Reading a minibinder interface on an ArsR-type domain

A lone tyrosine is the only aromatic residue at this site on the target, an HTH arsR-type domain-containing protein from Actinomycetota. It lies on a strand, near small nonpolar residues and several arginines. Every structure and binding outcome here is computed, not measured.

Target sequence: MHALDILGDPVRRRLVEVLAQGPQPAGALVDLVGGEFAISQPAISRHLRLLRENGFADADIDGTRRIYHLRADGLDAAAAYLERLRSPMSQRLDALHTEIARGRSSRRREAAVAEPDHEAAASGIPITPAQEAS

Starting binder, 90 residues: GMSKKEAKFYLDFSLDIGEYKTDKIEALLKEIKESTDKEVVKKNKKKVKKLKKAVKENFAYEEQIVKENGLEFTEEDKKYMKKAKKVLKQ

Each round makes replacements in the parent, the best binder so far. They lie in the binder's first helix unless noted.

Q: In the model, does F13H+I17T+K24F tighten or loosen the complex?

A: It loosens it greatly, and the parent stays. The parent's F13 nestles among target A26, V30, L48 and Y68, I17 covers A26 and V30, and K24 pairs with target D31. The variant cannot be placed reliably, perhaps because polar groups replace nonpolar cover and a salt bridge is removed.

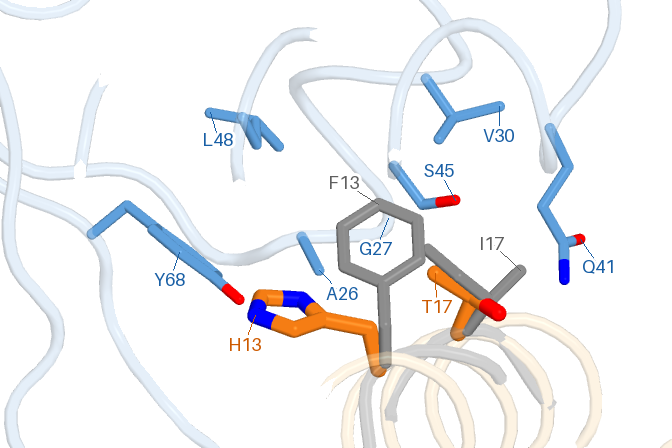
F13H and I17T overlaid on the parent's pose near target A26, V30 and Y68, with old side chains gray, new ones orange and target residues blue. In every panel, a dashed line is a polar contact in that particular model; the text counts only contacts that most of the models share.

Q: What happens to predicted affinity with D16E+I17M+E19R?

A: It holds about steady, so the parent stays. E16 keeps the salt bridge to target R66, and M17 covers much the same surface as isoleucine. R19 trades a hydrogen bond to target T64 for simple contact.

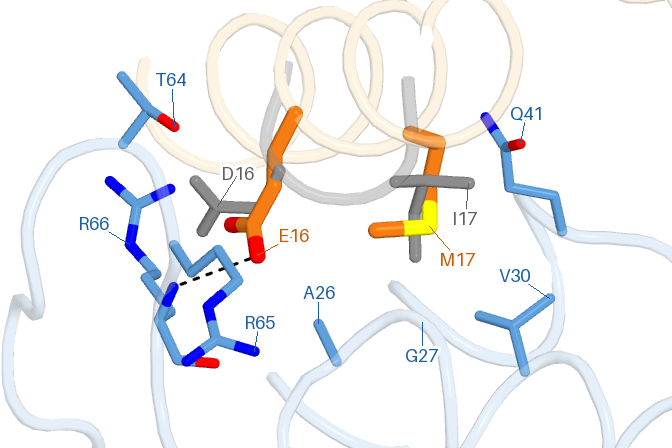
I17M and D16E with target A26, V30, R65 and R66.

Q: Is F9Y+Y10I+I17V predicted to bind worse than the parent?

A: No, better, and it becomes the parent. F9 lay against target L48, R49 and R52, whereas Y9 hydrogen-bonds to the backbone of S45 and R49. I10 gives up tyrosine's target contacts, V17 trades target V30 for G27, and binder F13 reaches target I44. The new hydrogen bonds may help, but no replacement is isolated.

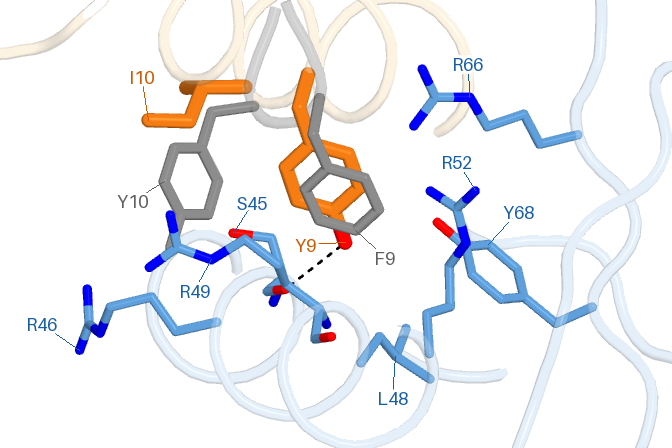
F9Y and Y10I with target S45, R49 and R52.

Q: What happens to modelled binding with Y9F+F13D+V17Y?

A: It deteriorates sharply, leaving no dependable pose, and the parent stays. Y9's hydroxyl is gone, aspartate puts charge into F13's largely nonpolar pocket, and a bulky ring replaces valine beside target A26 and G27. Burying the charge is plausibly costly.

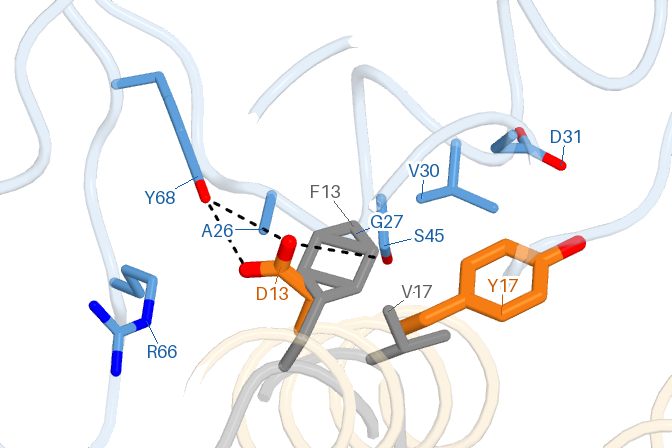
F13D and V17Y with target A26, G27, V30 and Y68.

Q: Does V17I+E19K+D23N tighten or loosen the computed complex?

A: It loosens it greatly, with no trustworthy placement, and the parent stays. Binder E19 and D23 both paired with target R65, so removing both acids and adding lysine may leave repulsion. Isoleucine is a weaker suspect, since the starting binder carries it.

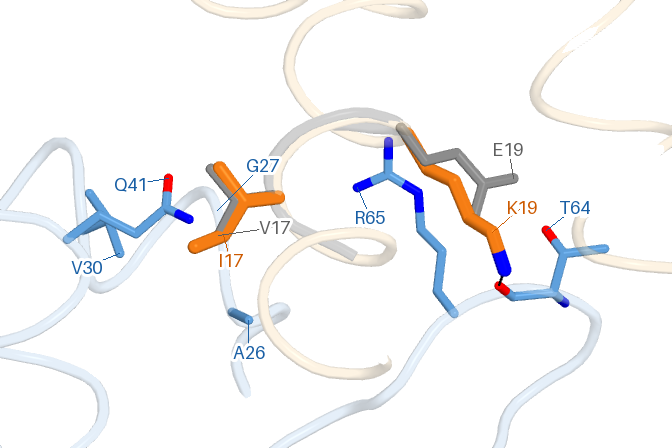
V17I and E19K with target A26, G27, T64 and R65.

Q: How does predicted affinity respond to Y9R+E19S+D23E?

A: It falls, and the parent stays. R9 exchanges tyrosine's backbone hydrogen bonds for a probably repulsive approach to target R49. S19 has a hydrogen bond to target R65 in place of a salt bridge, while E23 keeps its pairing with R65.

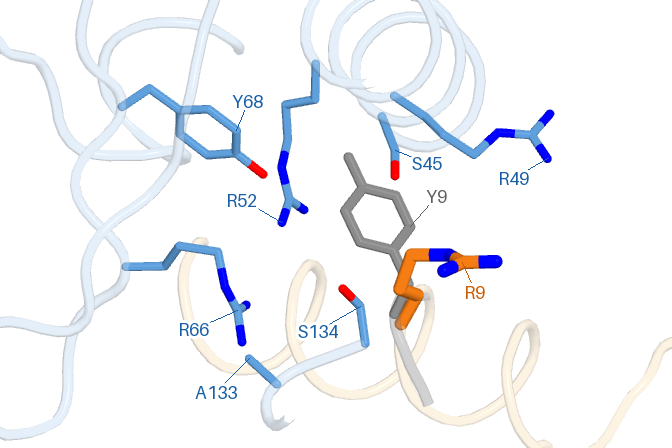
Y9R with target S45, R49 and R52.

Q: Is F13L+E19I+E76I worse than the parent in the model?

A: Yes, far worse, with an uncertain pose, so the parent stays. Leucine may underfill F13's pocket, and I19 cannot repeat glutamate's polar links to target T64 and R65. E76, in the binder's third helix, had rested against T64.

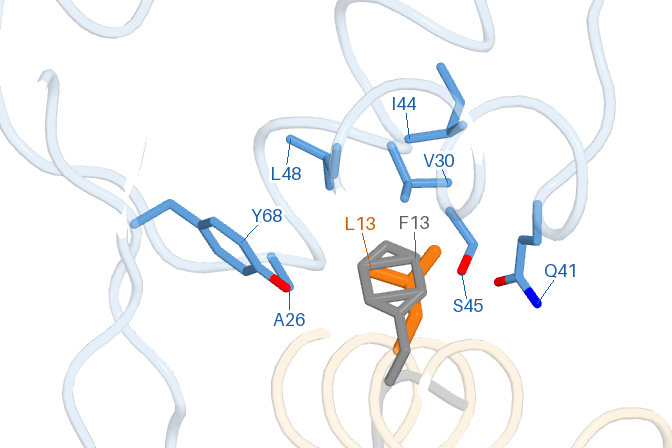
F13L with target A26, V30, I44, L48 and Y68.

Q: What happens to computed binding with E6S+V55I?

A: It stays about level, and the parent is kept. S6 hydrogen-bonds to target R49 where glutamate formed a salt bridge, suggesting that charge is dispensable here. Position 55, in the binder's second helix, makes no lasting target contact either way.

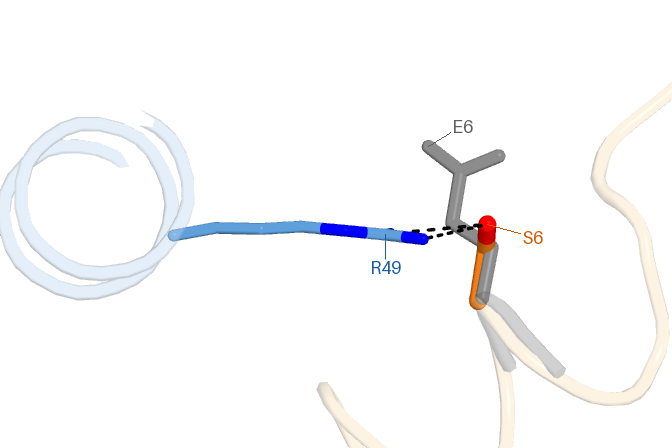
E6S with target R49.

Q: Does D12T+F13T tighten or loosen the modelled complex?

A: It loosens it greatly, with no reliable pose, and the parent stays. Threonine cannot reproduce D12's salt bridge to target R66, and is probably too small and polar for F13's pocket.

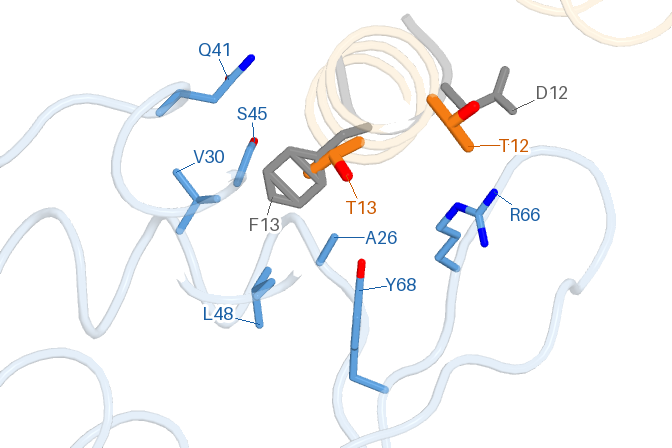
F13T and D12T with target V30, L48, R66 and Y68.

Q: What happens to predicted affinity with F13K+V17L+D23V?

A: It falls steeply, and the parent stays. The model cannot settle the variant's position. Lysine brings charge to F13's pocket, leucine enlarges the side chain facing target A26 and G27, and valine removes D23's pairing with target R65. Either sign of charge seems unwelcome at 13.

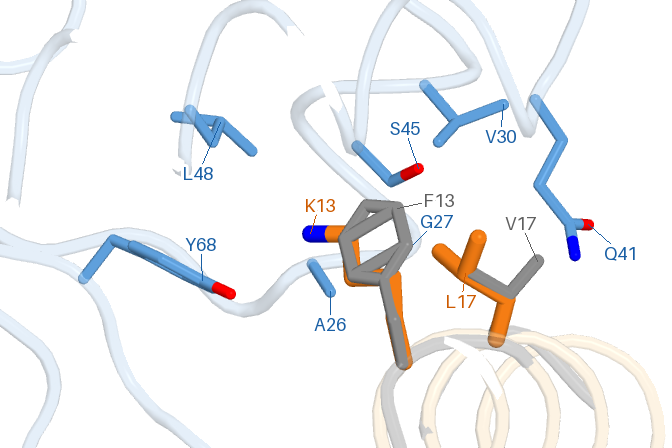
F13K and V17L overlaid on the parent's pose near target A26, G27, V30 and Y68.

Q: Is Y9F+F13L+D23N expected to bind worse than the parent?

A: Yes, worse, so the parent stays. L13 retains target A26, S45 and L48 but loses V30, Q41, I44 and Y68, suggesting an underfilled pocket. F9 forfeits the backbone hydrogen bonds and shifts toward target L48, R52 and Y68. N23 only grazes target R65, its former salt-bridge partner.

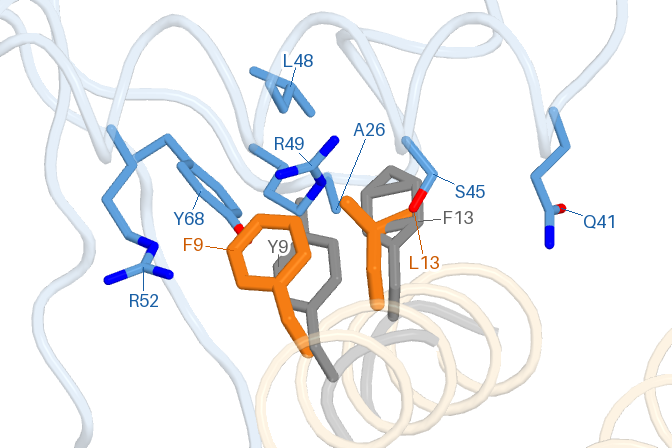
F13L and Y9F with target A26, L48, R49 and Y68.

Q: What happens to modelled binding with E6S+S14N?

A: It improves, and both replacements carry forward. S6 gives up the salt bridge to target R49 but hydrogen-bonds to E53. N14 keeps serine's hydrogen bond to target Q41 and adds S45, while binder Y9 shifts from S45 toward R52 and E53. Since E6S appeared in a level round, the longer amide is the likelier contributor, though it is never tested alone.

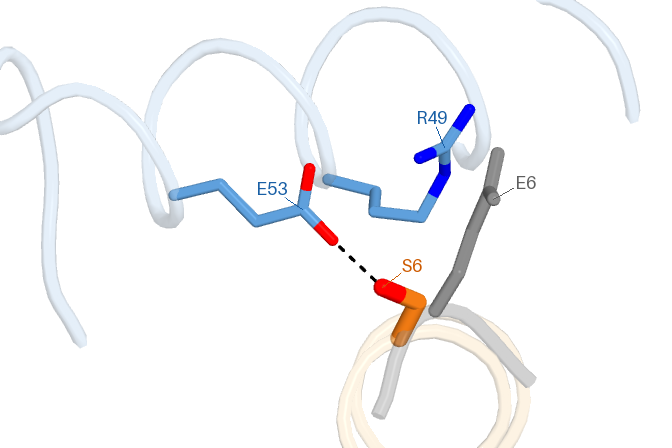
E6S with target R49 and E53, the old binder overlaid on the new pose.

Q: In the model, does D12E+Y61Q+E76H tighten or loosen the complex?

A: It loosens it, and the parent stays. The longer E12 moves its salt bridge from target R66 to R52. In the second helix, Q61 loses tyrosine's contact with target P42, and in the third, H76 settles against target I61 and T64. Binder N14 also loses its hydrogen bonds, so the cost may be spread out.

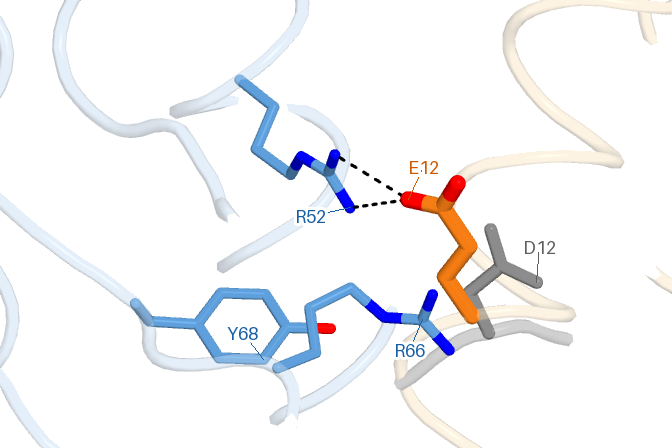
D12E with target R52, R66 and Y68.

Q: How does computed affinity respond to I10Y+E19M+Y20F?

A: It falls, and the parent stays. F20 still lies over target P25 and G27 but lacks the hydroxyl that bonded to D31. M19 trades a hydrogen bond to target T64 for contact with T64 and R65, and Y10 touches target R46 instead of R49. The lost hydrogen bonds may explain the drop.

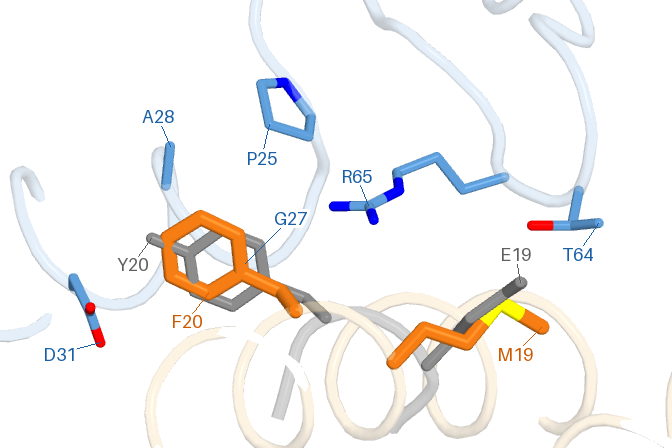
Y20F and E19M with target P25, G27, D31 and T64.

Q: Is E19D+D23N+A27S predicted to bind worse than the parent?

A: No, better, and it becomes the parent. D19 leans on target R65 instead of bonding to T64. N23 loses the salt bridge to R65, and binder position 27 has no lasting target contact before or after. These local changes do not explain the gain, but binder D16 and D77 now pair with R65 and may compensate.

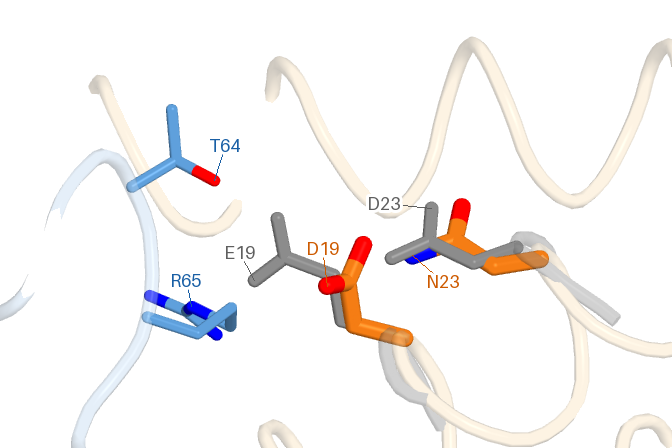
E19D and D23N with target T64 and R65.

Q: What happens to modelled binding with F13V+V17Q+Y20L?

A: It deteriorates sharply, with no credible pose, and the parent stays. Valine likely leaves F13's pocket partly empty, glutamine brings polarity to target A26 and V30, and leucine cannot make Y20's hydrogen bond to target D31.

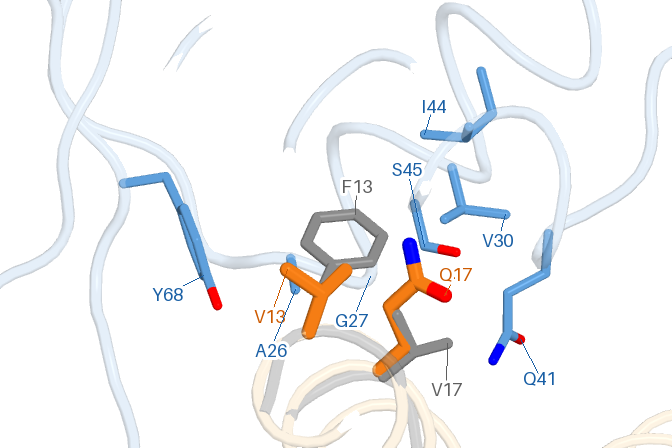
F13V and V17Q overlaid on the parent's pose near target A26, V30, I44 and Y68.

The best design overall carries E6S+F9Y+Y10I+S14N+I17V+E19D+D23N+A27S. It is predicted to bind far better than the start, with a confidently modelled interface.

Final binder: GMSKKSAKYILDFNLDVGDYKTNKIESLLKEIKESTDKEVVKKNKKKVKKLKKAVKENFAYEEQIVKENGLEFTEEDKKYMKKAKKVLKQ

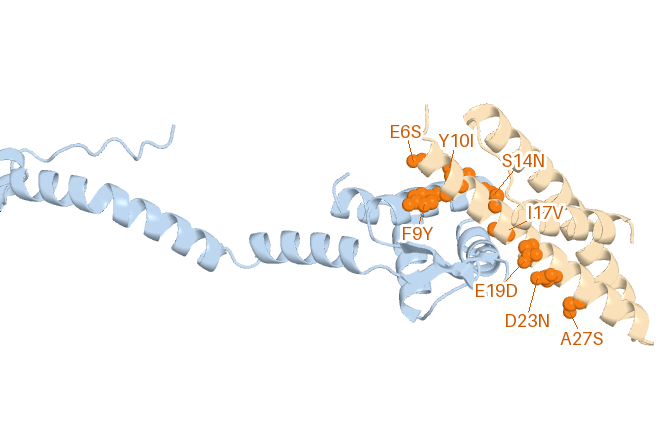
The final complex, with target pale blue, binder pale orange and side chains that differ from the start as orange spheres.

The predictions favor a first helix centered on F13, filling the pocket of target A26, L29, V30, I44, L48 and Y68. Every variant replacing it fares worse, though each carries other changes. Beside it, they favor a modest nonpolar residue at 17 and tyrosines at 9 and 20, lying against target R49 and reaching D31 respectively.

Around this core, the favored binder offers N14 to target Q41 and S45, K24 to D31, and Y61 to P42. Aspartates at 12, 16 and 77 meet target R65 and R66, while positions 6 and 23 need no charge. The predictions argue against small, polar or charged residues at 13, arginine at 9, and stripping acids from both 19 and 23 together.